Student: The starting design is a nanobody against a plasmid maintenance system killer protein from Alphaproteobacteria, with each chain numbered sequentially.

Target: MREFQSFDRQGWKRLEILDAAMSLADLAGLPSNRLEALKGDRAGQYSVRINQQWRICFEWAASARGPSHVEIVDYH

Starting binder: QVQLVESGGGLVQAGGSLRLSCAASGYTSNIPRMGWFRQAPGKEREGVAAMFLRIGFGLYADSVKGRFTISRDKGKNTVYLQMDSLKPEDTATYYCAAATTRSPEGYFDQWGQGTQVTVSS

Backbone model:
Amino acid sequence: MREFQSFDRQGWKRLEILDAAMSLADLAGLPSNRLEALKGDRAGQYSVRINQQWRICFEWAASARGPSHVEIVDYH
Amino acid sequence: QVQLVESGGGLVQAGGSLRLSCAASGYTSNIPRMGWFRQAPGKEREGVAAMFLRIGFGLYADSVKGRFTISRDKGKNTVYLQMDSLKPEDTATYYCAAATTRSPEGYFDQWGQGTQVTVSS
Repeated sequence: MREFQSFDRQGWKRLEILDAAMSLADLAGLPSNRLEALKGDRAGQYSVRINQQWRICFEWAASARGPSHVEIVDYH
Repeated sequence: QVQLVESGGGLVQAGGSLRLSCAASGYTSNIPRMGWFRQAPGKEREGVAAMFLRIGFGLYADSVKGRFTISRDKGKNTVYLQMDSLKPEDTATYYCAAATTRSPEGYFDQWGQGTQVTVSS
């Protein structure tokens, strides 16, 4: 099961990692995050990878204490 | 430890709305996650919604997506569950839960006493 099976363990794990991060450097220090600064329509955002299909996109202003505008994006 | 107090349950007609609240008190100011679970008589307890409190991201069971919304007060250990378009099958005891430690398995280790939600047809 667990609870929220439609989203599963990989999504839960990556959200927990994002929630725990105190800086972009923390995220960059874990290679599996595949931290990326986004371009084009999402310029100003970053992403970390859940799996081959899904990413978590977010903003993190230089003075912010954490990420904001967090969403899960289908990334094929 | 952490004490969870639910409020806002009650009786409502199908199609109606209710808003549940849950406040965490005690000695912890940085709870990673809070959420809502429910259990109807004769059924197993199931997750309804969960919130990652620092980043403000909510997760939902498929059965409630689009009808229920979890939210939190920024900087507080309080979550709400807005329940719209209620159906008789939403009838259950609703429990607030908290994860006081970080876990990739989505484990919740603290539980409230529950509040009854009854949706009449």

How does it sit?

Tutor: All the structures and binding effects here are computed, and none is measured. The binder's CDR2 lies along a target helix, with F52 against W12, L15, E16 and D19, while binder I55 and F57 reach target V70 and its neighbours. Binder R33 in CDR1 and R102 in CDR3 form salt bridges to the helix's acidic residues, and the framework meets the target's N-terminal loop.

Student: Binder E105, in CDR3, only grazes target R9 and W12. With E to G at position 105, would the complex be more or less stable?

Tutor: More stable, the model predicts, so this becomes the running best. The glycine backbone hydrogen-bonds to target E16, probably helped by removing a nearby negative charge. Binder G47 gains a hydrogen bond to target S6, though binder R33 loses its salt bridge and CDR2 loses backbone bonds to target D19.

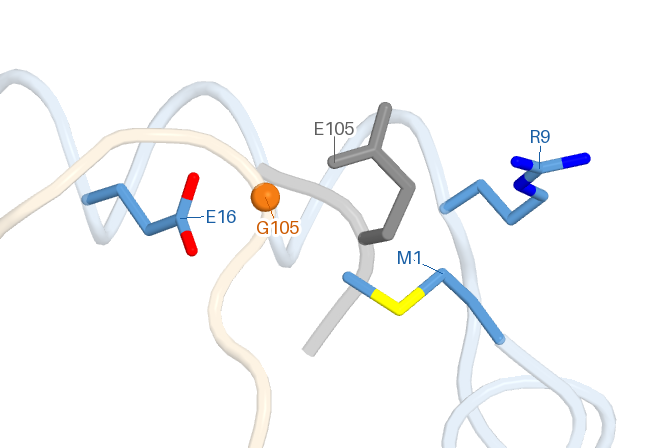
E to G at position 105 near target R9 and E16, with the old side chain gray, the new orange and target residues blue. Throughout, dashed lines are the polar contacts of just the one model drawn; the discussion ignores those that don't recur across predictions.

Student: Binder I55, in CDR2, rests against target D19, P67 and V70. Predict how I to L at position 55 affects complex formation.

Tutor: It is predicted to be favoured, and the mutation is carried forward. Leucine keeps those contacts and adds target L18. Branching further from the backbone seems to suit this largely hydrophobic patch.

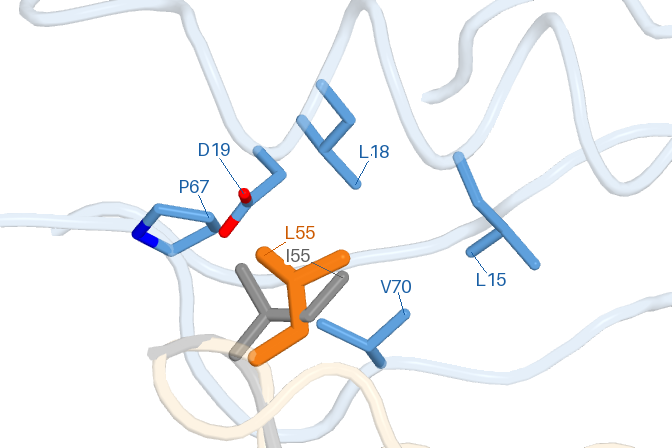
I to L at position 55, with target L18, D19, P67 and V70.

Student: Binder G106, in CDR3, brushes target F4 and E16. What's the binding outcome of G to R at position 106?

Tutor: No meaningful predicted shift, so the running best stands. Arginine lies against target F4, R9 and W12 and hydrogen-bonds to the F4 and F7 backbone. Repulsion from target R9 may offset those gains.

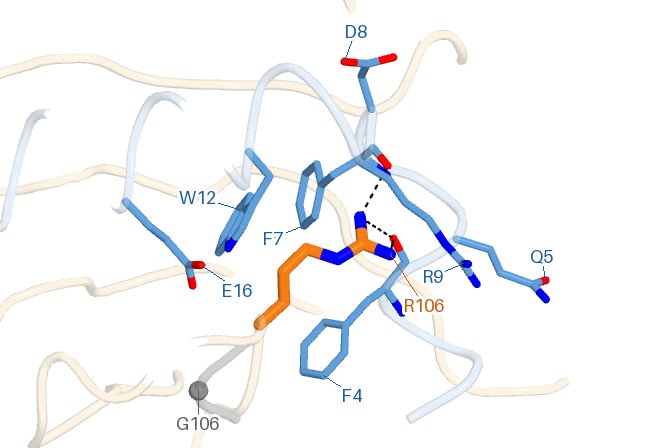
G to R at position 106 near target F4, F7, R9 and W12, with the old binder laid onto the new pose.

Student: Binder L55 covers its hydrophobic patch, and F108 in CDR3 touches target F4 and W12. How stable is the complex with L to D at position 55 and F to I at position 108?

Tutor: Far less stable in the prediction, with no reliable placement of the binder. Aspartate would put a negative charge beside target D19, and isoleucine removes an aromatic ring, but their effects cannot be separated.

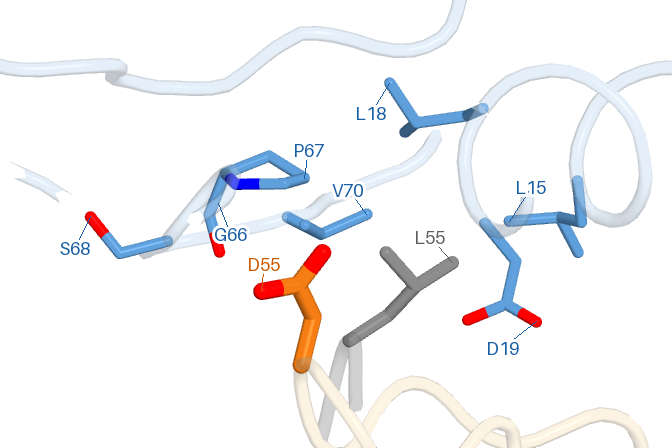
L to D at position 55 near target L18, D19 and V70, with the mutant laid onto the earlier design's pose.

Student: In CDR2, binder F57 touches target L15, V70, E71 and I72, and binder L59 touches target W12 and L15. Predict complex formation with F to Q at position 57 and L to M at position 59.

Tutor: It is predicted to be unaffected, and neither is kept. Glutamine loses target E71, while methionine adds target D8 and G11. Both positions may be tolerant, or a gain may hide a loss.

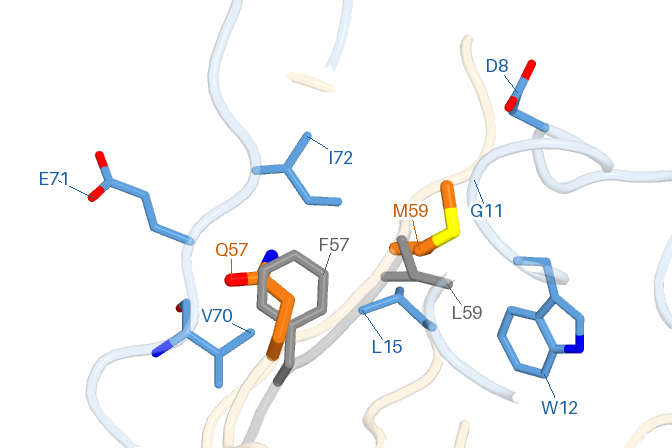
F to Q at position 57 and L to M at position 59, with target W12, L15, V70 and I72.

Student: Binder R54, in CDR2, hydrogen-bonds to the backbone of target D19, A21 and R65. What does R to Y at position 54 do to binding?

Tutor: A reduction is predicted. Tyrosine instead contacts target G66 and bonds to its backbone. A single hydroxyl probably cannot replace arginine's spread of hydrogen-bond donors.

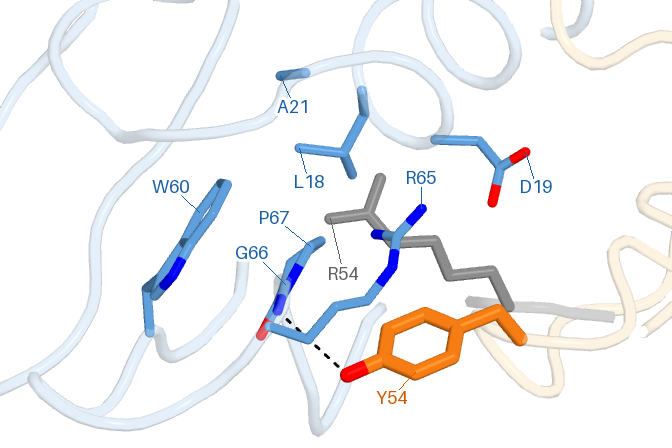
R to Y at position 54, with target D19, A21, R65 and G66.

Student: Binder L55 meets target L18, D19, P67 and V70, and the binder's G105 backbone bonds to target E16. Would L to W at position 55 with G to L at position 105 raise or lower stability?

Tutor: It is predicted to fall sharply. Tryptophan keeps the patch and bonds to the target's P67 backbone, but leucine loses the E16 bond. Binder R54 trades its bonds to the target backbone for a salt bridge with D19. Added bulk at either position could be responsible.

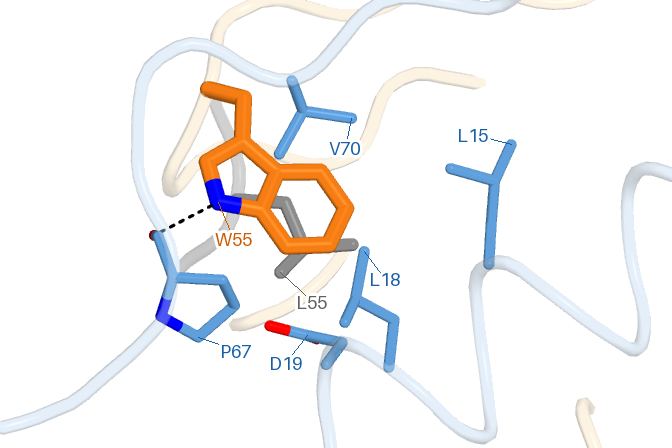
L to W at position 55, with target L18, D19, P67 and V70.

Student: Binder F52 lies over target W12, L15, E16 and D19. Predict complex formation with F to Y at position 52.

Tutor: It is predicted to be disfavoured, although tyrosine keeps those contacts and hydrogen-bonds to target E16. Binder R33 regains its salt bridge but leaves target W12, and binder G47 loses target S6. Accommodating the hydroxyl may unsettle the wider interface.

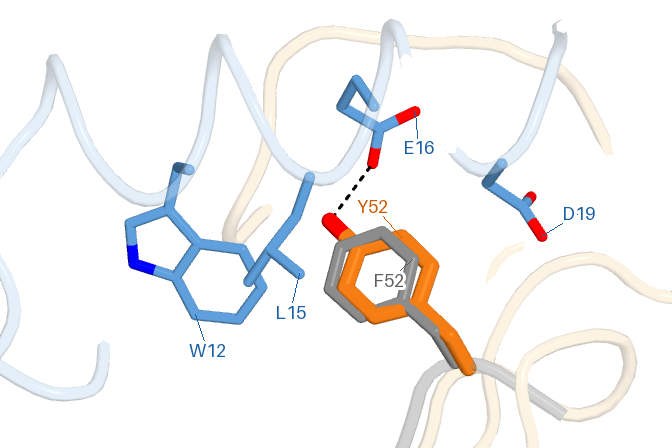
F to Y at position 52, with target W12, L15, E16 and D19.

Student: In CDR3, binder P104 skims target E16, and binder G106 skims target F4 and E16. What's the binding outcome of P to A at position 104 with G to R at position 106?

Tutor: A predicted improvement, and both join the running best. Alanine's backbone bonds to target E16, plausibly using the amide hydrogen that proline lacks. Arginine lies along target E3, F4, R9 and W12, bonds to the F4 and F7 backbone, and now forms a salt bridge with E3, though R9's like charge remains close. Binder R33 also recovers its salt bridge. Since arginine alone makes little difference, alanine may help the loop position it.

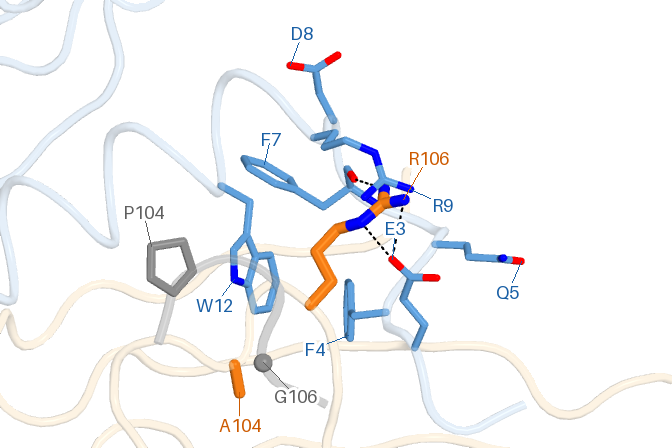
P to A at position 104 and G to R at position 106 near target E3, F4 and W12, with the old binder laid onto the new pose.

Student: Binder R106 now spans the target's N-terminal loop and helix. Would R to G at position 106 leave the complex more or less stable?

Tutor: Less stable, by prediction. Glycine makes only glancing contact with target W12 and E16, and the bonds to target E3, F4 and F7 disappear. Arginine therefore appears to contribute once binder A104 is present.

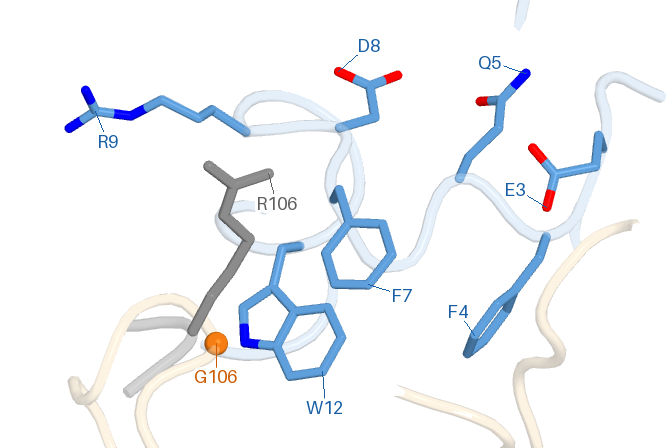
R to G at position 106, with target E3, F4, F7 and W12.

Student: The same binder arginine also touches the rings of target F4 and W12. Predict complex formation with R to W at position 106.

Tutor: It is predicted to be strongly disfavoured. Tryptophan touches both rings but loses the salt bridge and hydrogen bonds, and binder F37 loses target R2 and F4. Glycine costs less, so the rigid bulk probably does additional harm.

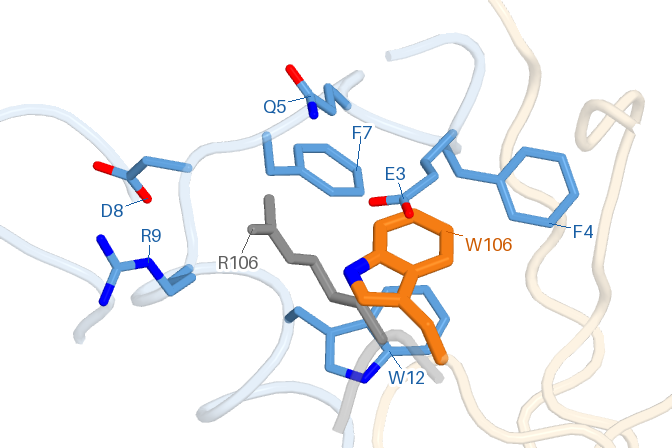
R to W at position 106, with target E3, F4 and W12.

Student: Binder A104 and G105 both bond through their backbones to target E16, and G105 also to target W12. How does binding respond to A to N at position 104 with G to W at position 105?

Tutor: With a large predicted reduction. Asparagine finds no lasting contact, while tryptophan leans on target W12, K13 and E16 without those bonds. The loop may need small residues to approach the helix, though neither mutation is isolated.

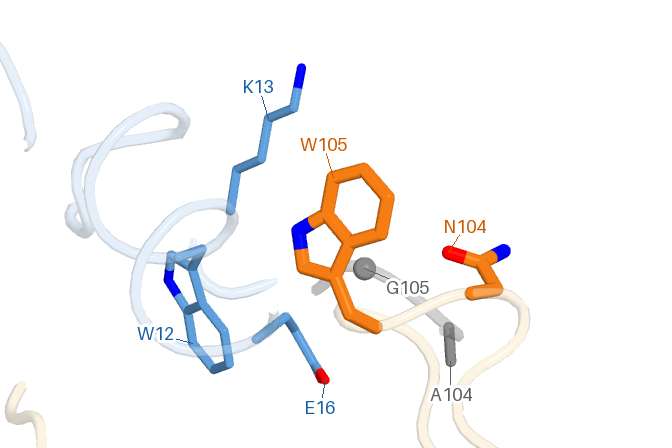
A to N at position 104 and G to W at position 105, with target W12, K13 and E16.

Student: Given binder G105's bonds to target W12 and E16, would G to P at position 105 make the complex more or less stable?

Tutor: Less stable, as modelled. Proline touches target E16 but makes neither bond, probably because it lacks an amide hydrogen and restricts the backbone. Binder R106 picks up a backbone bond to E16 but no longer lies against target F4.

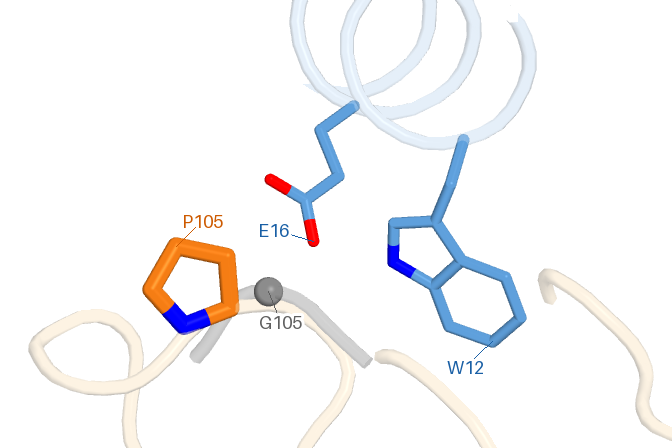
G to P at position 105, with target W12 and E16.

Student: Binder Y107, in CDR3, rests on target R2. Predict complex formation with Y to P at position 107.

Tutor: It is predicted to be disfavoured. Proline touches target M1 instead, binder F37 loses target R2 and F4, and binder G105 loses its bond to target W12. That suggests a change in loop shape.

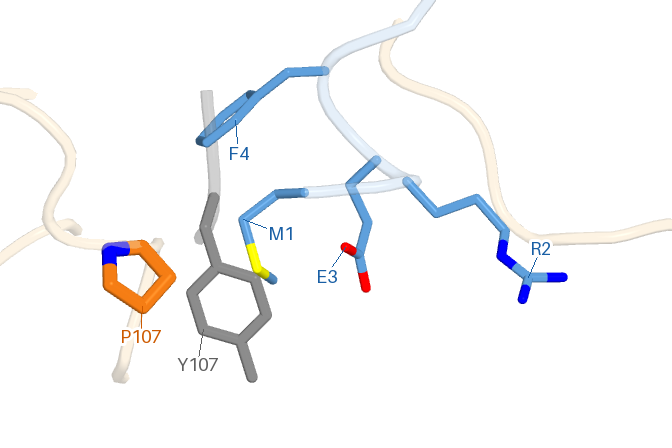
Y to P at position 107, with target M1, R2 and F4.

Student: Binder G105 bonds to the target helix, and binder R106 to target E3, F4 and F7. What's the binding outcome of G to P at position 105 with R to P at position 106?

Tutor: A large reduction is predicted. Both prolines merely rest on target W12. The drop exceeds that for proline at 105 alone, consistent with also losing arginine's polar contacts.

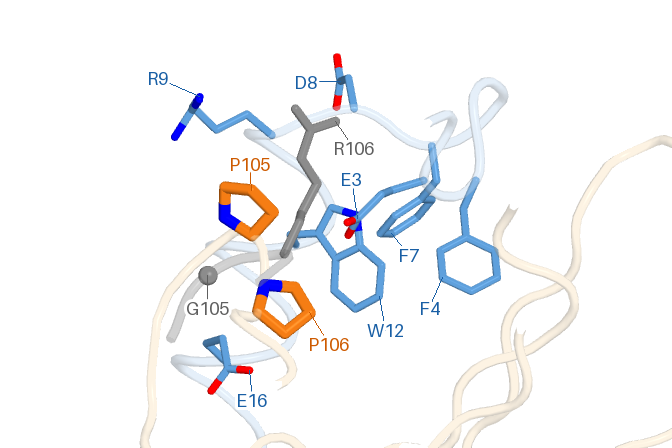
G to P at position 105 and R to P at position 106, with target E3, F4, W12 and E16.

Student: Binder L55 still meets target L18, D19, P67 and V70. How stable is the complex with L to Y at position 55?

Tutor: Far less stable, the model predicts. Tyrosine hydrogen-bonds to target D19 and swaps target L18 for L15, but the whole binder shifts, losing R33's salt bridge and G47's bond to target S6. The site seems too tight for an aromatic ring.

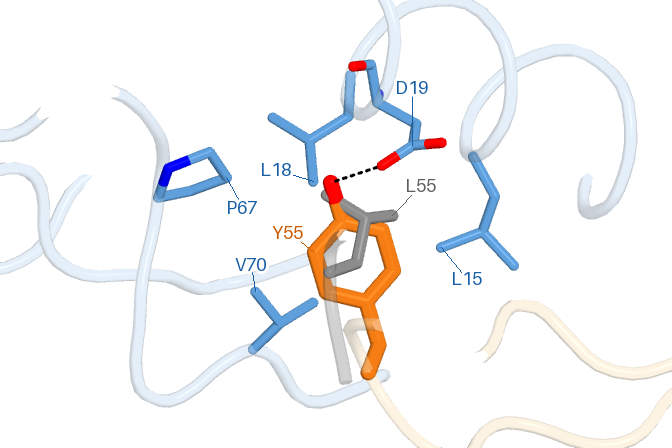
L to Y at position 55, with target L15, L18, D19 and V70.

Student: Binder R102 forms a salt bridge with target D19. Predict complex formation with R to H at position 102.

Tutor: It is predicted to be essentially unchanged, so the running best stays. Histidine hydrogen-bonds to D19, suggesting that a polar partner suffices here.

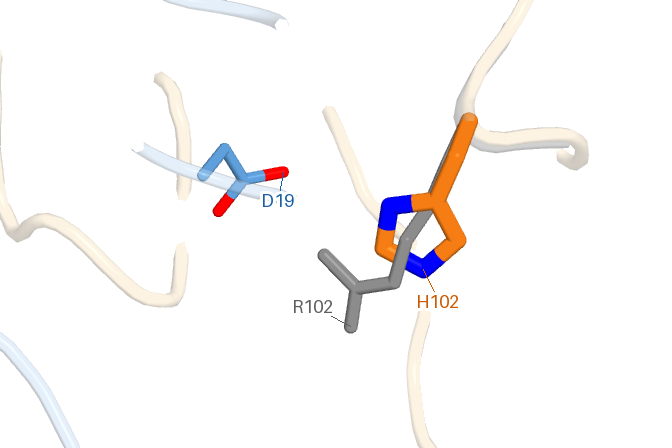
R to H at position 102, with target D19.

Student: Binder R33 touches target W12 and forms a salt bridge with target E16. What's the binding outcome of R to L at position 33?

Tutor: A predicted reduction. Leucine keeps the W12 contact but cannot pair with E16, the likely cost, and binder G105 loses its bond to target W12.

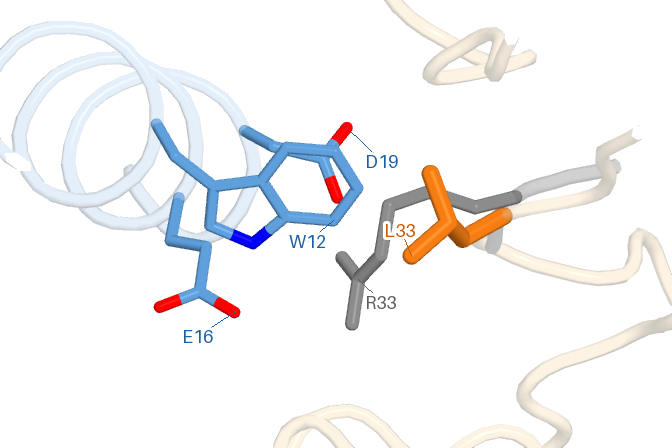
R to L at position 33, with target W12 and E16.

Student: Which design comes out best overall?

Tutor: The one combining I to L at position 55, P to A at position 104, E to G at position 105 and G to R at position 106. It is predicted to bind far better than the start, with a confidently modelled interface.

Final binder: QVQLVESGGGLVQAGGSLRLSCAASGYTSNIPRMGWFRQAPGKEREGVAAMFLRLGFGLYADSVKGRFTISRDKGKNTVYLQMDSLKPEDTATYYCAAATTRSAGRYFDQWGQGTQVTVSS

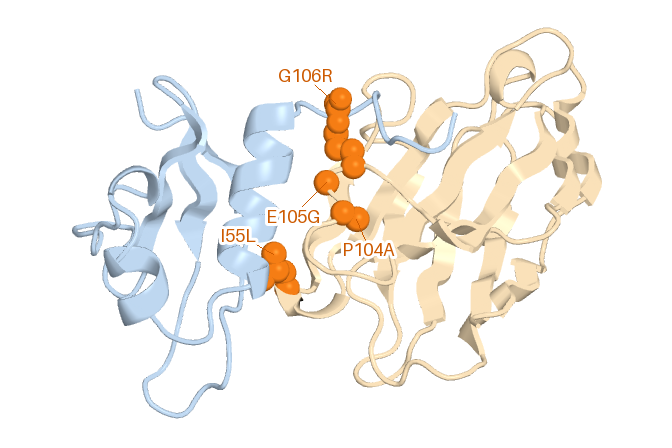
The whole final complex, with the target pale blue, the binder pale orange and side chains that differ from the start as orange spheres.

Student: What does this target want from a binder?

Tutor: The predictions favour hydrophobic cover on its helix, bordered by well-placed polar contacts. In the binder, that means phenylalanine at 52 over target W12 and L15, and leucine at 55 against target L18, P67 and V70. Arginine is preferred at 33 for target E16, and at 54 for the target backbone around D19.

In CDR3, the predictions favour alanine at 104 and glycine at 105, whose backbones bond to the helix, together with arginine at 106 reaching target E3, F4 and F7. Binder position 102 accepts histidine, and 57 and 59 tolerate glutamine and methionine together.

They argue against proline at binder positions 105 and 107, tyrosine at 52, 54 or 55, and tryptophan at 106. Bulk at 105 and acid at 55 are also suspect, though each appears only in paired mutations. A new hydrogen bond seems to be worth little if it disturbs the surrounding fit.